Mutating a minibinder against the cyanophage Pam3 plug protein gp18

We start with a 78-residue minibinder set against a cyanophage baseplate protein, the Pam3 plug gp18 domain-containing protein, shown here as what may be a single domain.

The target sequence: MSLFELPMSDEPSQEFTCEIGGTNYLFRIQLNVRGDLWTMDVSTADDEPILQGVALTLGVDLLSNERFTYGLLFLVDYTGQNADPTADNLADYGLIWSDELDG

The starting design: MRELVRVDMMVQDKDGEKYPAVAIYDVKTKQIVSPAAILSDVPIDPEMEKQIQAEMKEVQKEVDEGKIEARPLPKFLN

Backbone model:
């Protein structure tokens, strides 16, 4: 079981690819300015949507659906304040993939 | 480099049903950086919350005693 950090930045609109379970996925992270919250979309490498509008919140598996049964994705707050990110502080957060394979 | 530990626990609801939960702890700052997340689509009742808090205190103690070792956190390269 291993932990890996995804290459999320603090830009209000960003995307990156990441290999999970041997398959590349496209992640899009956007600030919803009106709601002062961050959302994540996940799609295949061919831009076919899988998950849309997932709020970046603590304390949940962000990928809780049947496609990602081989691991968990958590938002972490590196300041330890147990608060969801706002418009100004995403740099204090990370996305952590927890691989469920025995390693 | 960050050093994180995944902490697995089992929590019991008011009806006696047990659920796995996961938290993430930063060994260097000695802080919980991901609060315990129940790995089922069930709401957290007050009994489950009490158990989560008790488990997190025990994890903090084990880390302080050097019984839990973290590994360096690699990044995905893509």
């Amino acid at each position: 079981m291993s932990l890996f950090e995804l290459p999320m930045s603090d830009e209000p609109s960003q995307e990156f690819t990441c290999e999970i379970g041997g398959t590349n996925y496209l992640f899009r992270i956007q600030l919803n300015v009106r709601g002062d919250l961050w959302t994540m979309d996940v799609s295949t490498a061919d831009d076919e949507p899988i998950l849309q509008g997932v709020a970046l919140t603590l304390g949940v598996d962000l990928l809780s659906n049947e496609r990602f049964t081989y691991g968990l994705l958590f938002l972490v707050d590196y300041t330890g304040q147990n608060a969801d990110p706002t418009a100004d502080n995403l740099a204090d957060y990370g996305l952590i993939w927890s691989d469920e394979l025995d390693g | 480099m960050r050093e994180l530990v995944r902490v697995d626990m089992m929590v019991q609801d008011k009806d006696g049903e047990k659920y796995p939960a996961v938290a993430i702890y930063d060994v260097k700052t000695k802080q919980i950086v991901s609060p315990a997340a129940i790995l089922s689509d069930v709401p957290i009742d007050p009994e489950m919350e009490k158990q989560i808090q008790a488990e997190m205190k025990e994890v903090q103690k084990e880390v302080d005693e050097g019984k839990i070792e973290a590994r360096p956190l690699p990044k995905f390269l893509n």

Every structure and every binding outcome you will see is a computed prediction, and none has been measured.

Three strands of the binder meet the target. The binder's L4, V22 and I24 cover a largely hydrophobic patch formed by the target's F74, Y78 and I96, while the binder's R6 forms a salt bridge with target E100. On the third strand, binder V33 pairs backbone to backbone with target D77, and binder Q31 reaches target T79 and G80. The loop that follows lies over target residues 58 to 60. Finally, the binder's tail, from L73 to F76, runs along the target's N-terminal segment and makes backbone hydrogen bonds with target E5. Each variant is built on the best design so far and compared with it, and mutations always refer to the binder.

1. Carrying K28E, the binder is predicted to bind worse than the starting design. This loop position has no lasting contact with the target, as lysine or as glutamate, so contacts don't explain the drop. The target is rich in acidic residues, however, and trading a positive charge for a negative one may be unfavorable even at a distance.

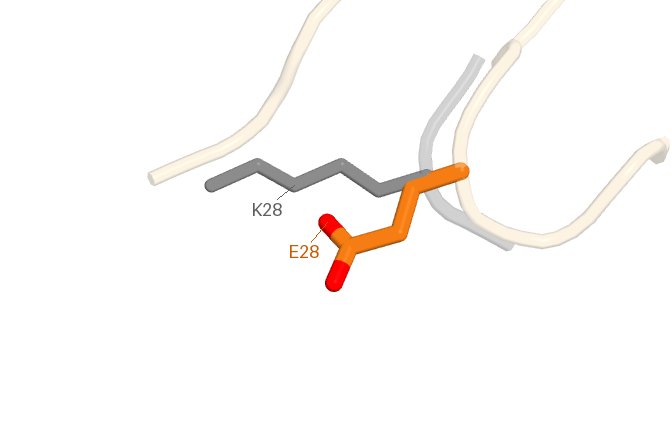
K28E in close-up, with the old side chain gray and the new one orange; target residues, blue in these views, are too distant to appear here. Each close-up shows one of several predicted models, with close polar atoms joined by dashes; the description keeps to bonds found in a majority of the models.

2. Taken as a pair, V33M/K75Q appears in the prediction to disfavor binding strongly. V33 sits against the target's V76, D77 and Y78, and K75, in the tail, touches target E5. The variant cannot be placed reliably on the target, so we have no new contacts to inspect. Methionine may fit poorly where a compact, strand-favoring valine sat, and glutamine gives up a positive charge near a glutamate. Either could be responsible.

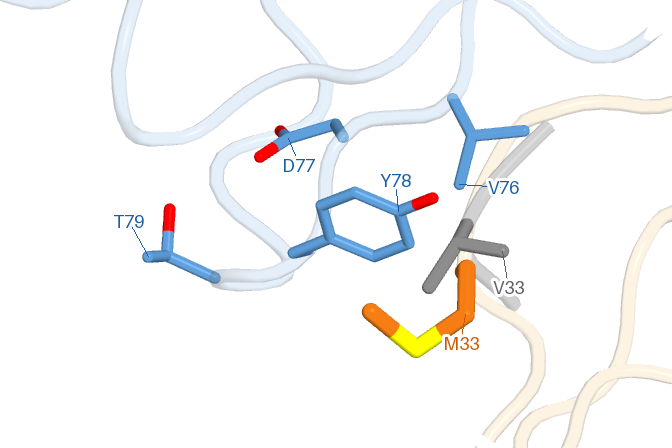
V33M beside target residues V76, D77, Y78 and T79.

3. On this prediction, V33K would make binding much weaker. Again there is no dependable model of the complex, but this time a single mutation accounts for it. Lysine brings a long, charged chain to the place where the binder's strand pairs with target D77. Both replacements for V33 are longer and more flexible, which suggests that this site prefers a short, branched side chain.

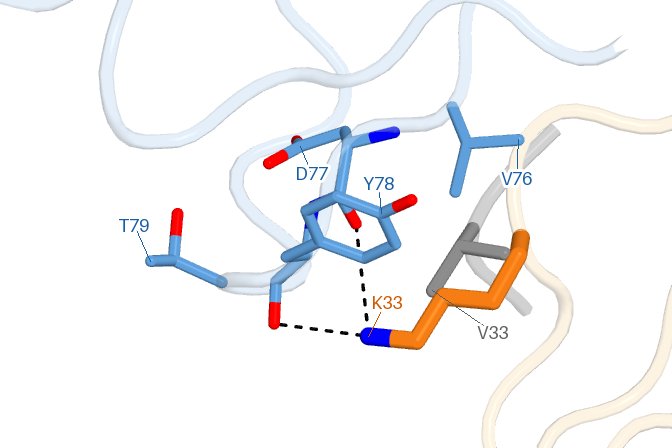
V33K with the target's V76, D77, Y78 and T79.

4. Variant P35F/P74H behaves in the model as a severely compromised binder. P35 originally rests on target L58 and G59, while P74 lies against target F4 and shares a backbone hydrogen bond with target E5. Where the variant would sit is uncertain. Proline restricts the backbone, so losing two may loosen both loops, and the larger rings may be hard to accommodate. We can't divide the cost between them.

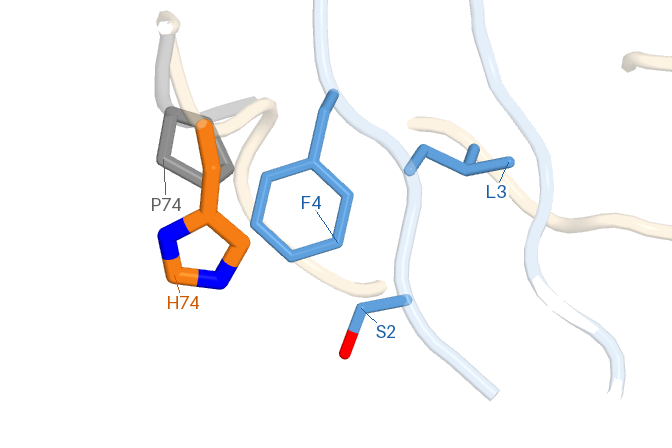
P74H next to target residues S2, L3 and F4.

5. Engineered into the best design so far, I24Y/P74Y is predicted to loosen binding greatly. I24, on the second strand, fits against the target's F74 and I96, and P74 belongs to the tail's contact with target F4 and E5. No trustworthy arrangement emerges with the two tyrosines. A bulky ring with a hydroxyl could crowd the hydrophobic patch, but the tail's proline is gone too, so the cause stays open.

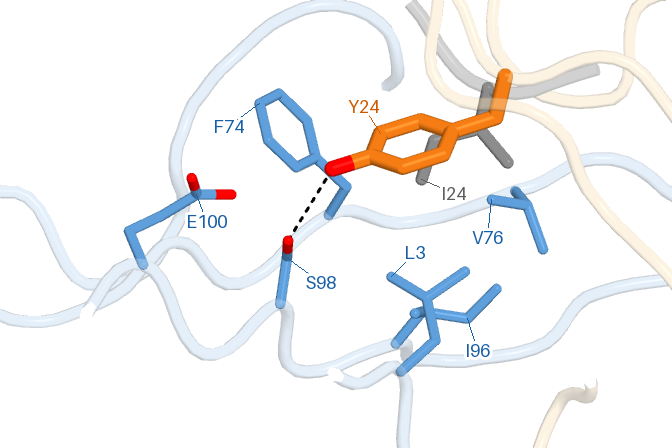
I24Y among target residues including F74, V76 and I96.

6. Next we try R2W/L39S, and binding drops sharply, per the model. Before the change, R2 leans on target Y78 and L39 on target L72. Afterward, the binder has no well-defined position. Serine is too small and polar to replace a leucine-to-leucine contact, and tryptophan swaps a flexible, charged chain for a rigid ring. Both are plausible explanations, and this variant doesn't separate them.

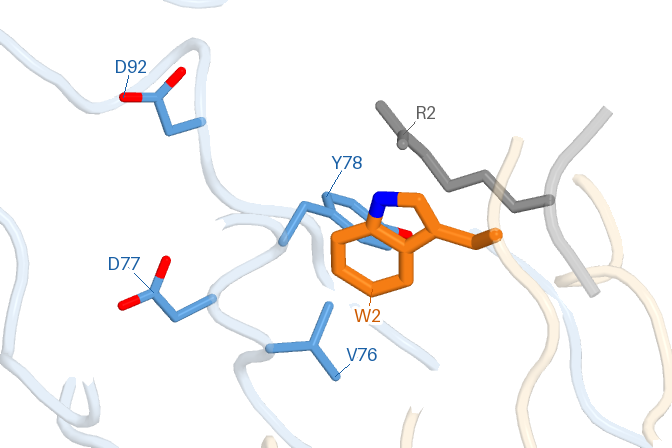
R2W, with the variant laid onto the earlier design's pose, near target V76, D77, Y78 and D92.

7. Carrying R2K/Q31A, the binder is expected to bind far worse than the best design so far. Lysine keeps the contact that arginine made with target Y78. Alanine, though, loses both of glutamine's interactions: a hydrogen bond to the backbone of target T79 and contact with target G80. Binder F76 also parts from target E19. The lost reach at position 31 is the more visible suspect, although R2K may contribute.

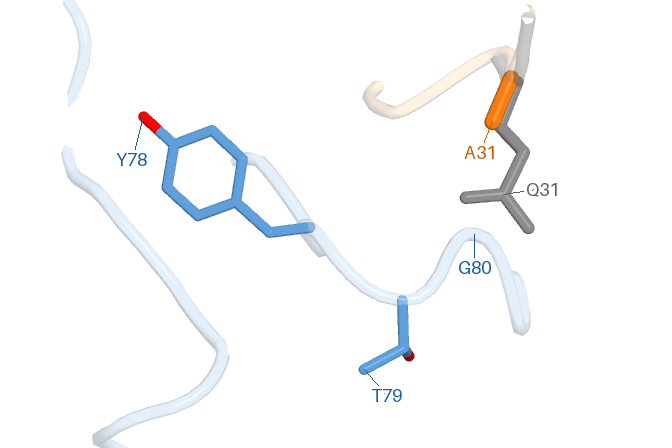
Q31A facing target residues Y78, T79 and G80.

8. Taken together, V5T/F76L appears to disfavor binding in the model. Position 5, on the first strand, only grazes target L3 with either side chain. F76 spans the target's F4, L6, C18, E19 and W97; here the leucine touches only target F4, E5 and L6, without the backbone hydrogen bond to E5. Elsewhere, binder S34 picks up target L75 and V76, while binder R6 loses target L3 and binder I24 loses target I96. The shifts are widespread, and this variant alone can't tell us which mutation drives them.

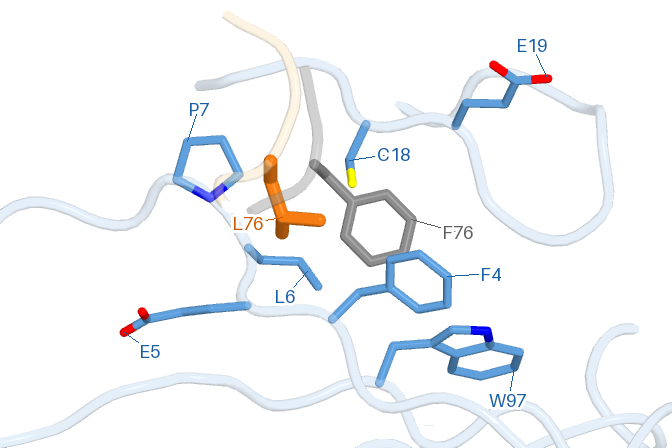
F76L with target residues including F4, E5, L6, C18 and W97.

9. On this prediction, I24V would make binding far weaker. Notice how small the change is: one carbon. Isoleucine reaches target F74 and I96, whereas valine merely brushes target F74 and V76. Farther away, binder Q31 loses target G80 and binder F76 loses target E19. The likely reading is that position 24 has to fill its space closely, and that a gap here affects how the whole binder sits.

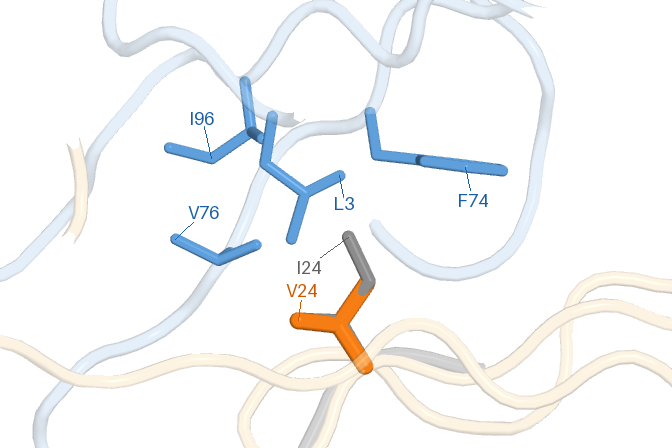
I24V opposite the target's L3, F74, V76 and I96.

10. Variant R2Y/N78Q is modelled as a compromised binder. Tyrosine at position 2 still contacts target Y78. At the binder's C-terminus, asparagine skims the target's P7, T17, C18 and E19, and glutamine skims only T17. Binder V33 also loses target Y78, and binder F76 loses target E19. Perhaps the new tyrosine disturbs the packing around target Y78, but neither mutation is isolated.

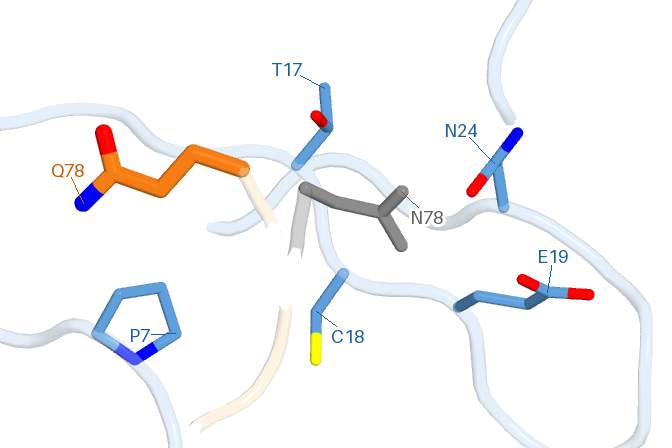
N78Q near target residues P7, T17, C18, E19 and N24.

11. Engineered into the best design so far, A37L loosens predicted binding a great deal. The loop alanine nestles against target G59, V60 and F74. Leucine keeps all of these and adds target D61, yet binder I24 loses target I96, and binder Q31 loses its hold on target T79 and G80. The larger side chain probably acts as a wedge, gaining contact locally while displacing the binder's strands.

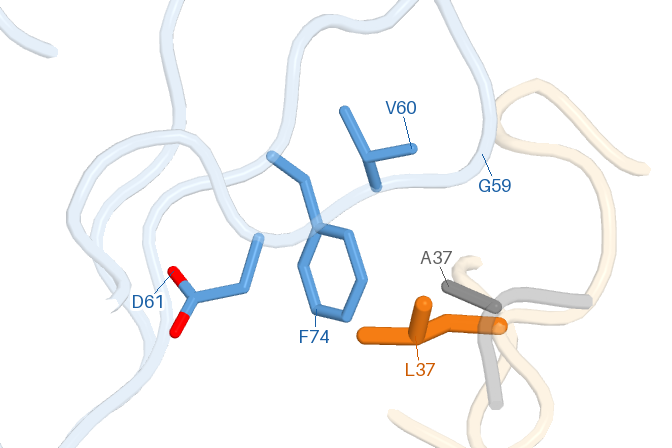
A37L against target residues G59, V60, D61 and F74.

12. We try R2K/A36E, and modelled binding falls steeply. R2 starts out against target Y78, and A36 lightly touches target G59. The variant finds no convincing placement. Glutamate adds bulk and negative charge in a loop lying close to an acidic target, which could be the trouble. But R2K appears in both this variant and variant 7, never alone, so we can't assume it is harmless.

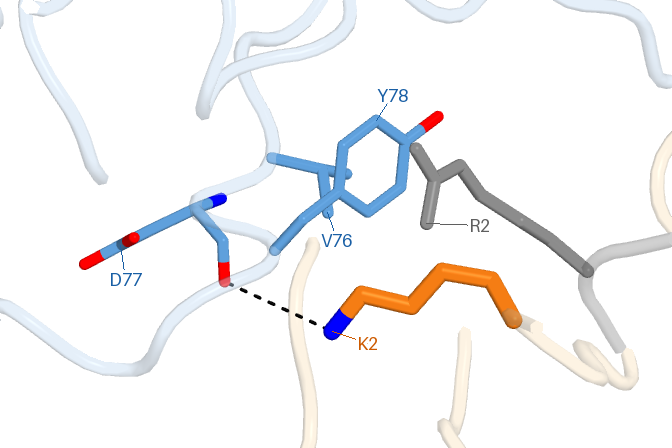
R2K alongside the target's V76, D77 and Y78.

13. Carrying F76L alone, the binder is predicted to bind better than the best design so far. Leucine retains the contacts with target F4, L6, C18 and W97 and the backbone hydrogen bond to target E5, giving up only target E19. A smaller, more adaptable hydrophobic side chain may settle more comfortably here, though the contacts don't establish why. Now think back to variant 8: it differs only by V5T, which points to that threonine as the liability, at least alongside L76. We carry F76L forward.

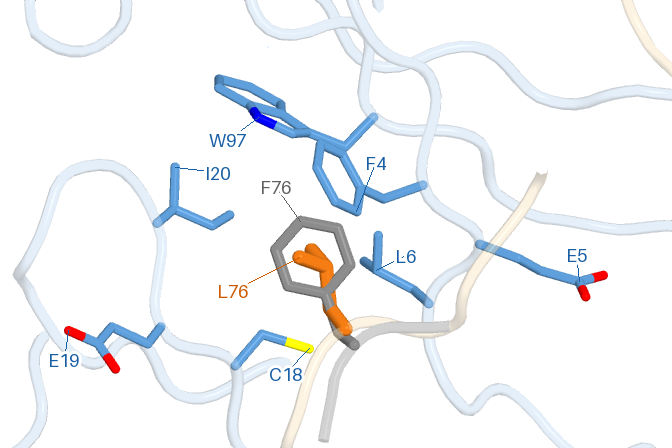
F76L amid target residues including F4, L6, C18, I20 and W97.

14. Taken on its own, Q31N appears in the prediction to disfavor binding. Asparagine still touches target G80, but its hydrogen bond goes to the backbone of target Y78 instead of T79. The amide is the same and the chain is one carbon shorter. Together with the alanine variant, this suggests that length matters at position 31, and that simply having a hydrogen bond is not enough.

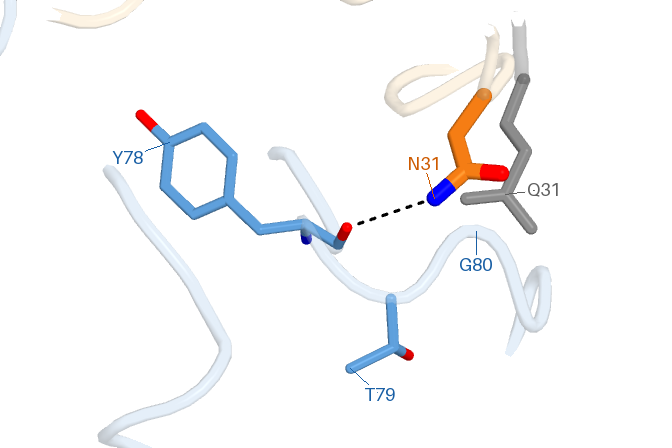
Q31N beside target residues Y78, T79 and G80.

15. On this prediction, L73T/N78Q would make binding stronger. In the tail, threonine keeps target L3 and F4 but lets go of target E5 and I96. The terminal glutamine keeps the contact asparagine now makes with target P7 and adds target F16, while binder L76 loses target L6. The tail may be settling differently, but the contacts offer no clear explanation. N78Q also appeared in variant 10, with a different partner and background, so neither mutation earns the credit alone. Both are carried forward.

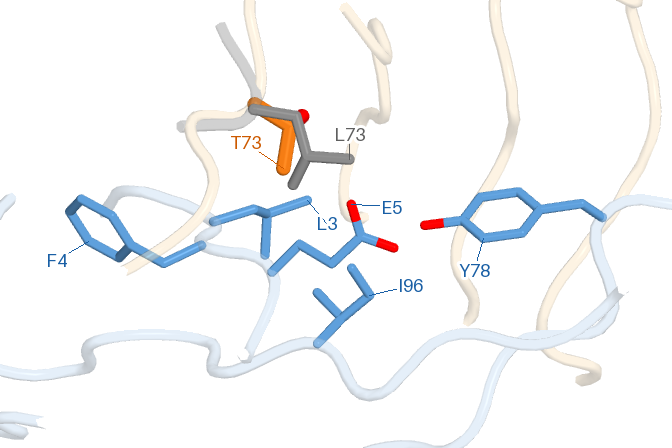
L73T with the target's L3, F4, E5, Y78 and I96.

16. Variant Q31M/I32Y behaves in the model as an improved binder. Methionine lies against target T79 and G80, without glutamine's hydrogen bond. Its neighbor at position 32 only grazes target G80, whether isoleucine or tyrosine, and binder R6 loses its salt bridge with target E100. Methionine has about the reach of glutamine, which fits the idea that length counts for more than polarity here. The tyrosine could also contribute, and we keep both.

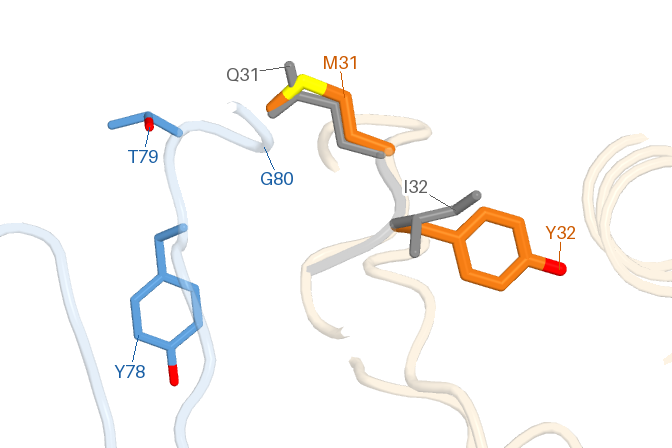
Q31M and I32Y next to target residues Y78, T79 and G80.

The best design overall therefore carries Q31M/I32Y/L73T/F76L/N78Q. It is predicted to bind far better than the starting design, and its interface is modelled with confidence.

The final sequence: MRELVRVDMMVQDKDGEKYPAVAIYDVKTKMYVSPAAILSDVPIDPEMEKQIQAEMKEVQKEVDEGKIEARPTPKLLQ

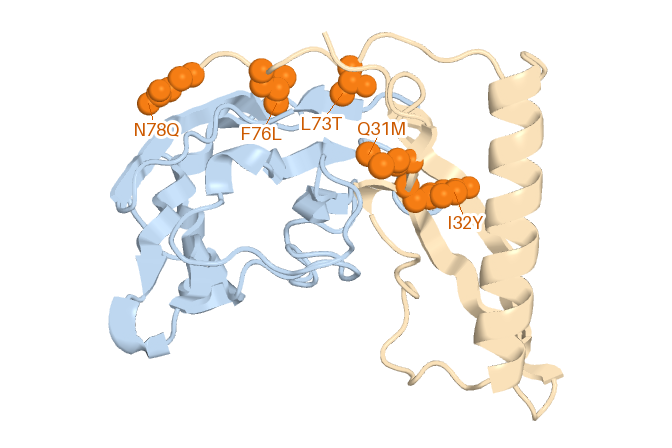
The whole final complex, with the target pale blue, the binder pale orange and the side chains that differ from the start as orange spheres.

So what does this target want from a binder? The predictions favor close-fitting hydrophobic side chains over the target's F74, V76, Y78 and I96, supplied by the binder's L4, V22, I24 and V33. The best evidence is for isoleucine at 24 and for a compact valine at 33, where the backbone pairs with target D77. They favor a small residue at binder position 37, against target G59 and V60, and a long one at 31, methionine or glutamine, reaching target T79 and G80.

In the binder's tail, the predictions favor leucine over phenylalanine at 76, with backbone hydrogen bonds to target E5 from positions 74 and 76. T73 with Q78, and M31 with Y32, are supported only as pairs. The binder's R2, P35, L39, P74 and K75 are reasonable to keep, though each was changed only in combination. Its R6, never mutated, ends up hydrogen bonding to target S98 and the backbone of target E100 and L101.

On the binder, the predictions argue against shortening 24 or 31, enlarging 37, putting lysine at 33 or threonine at 5, and introducing a negative charge at 28. Throughout, they appear to reward the fit of a side chain more than the number of target residues it touches.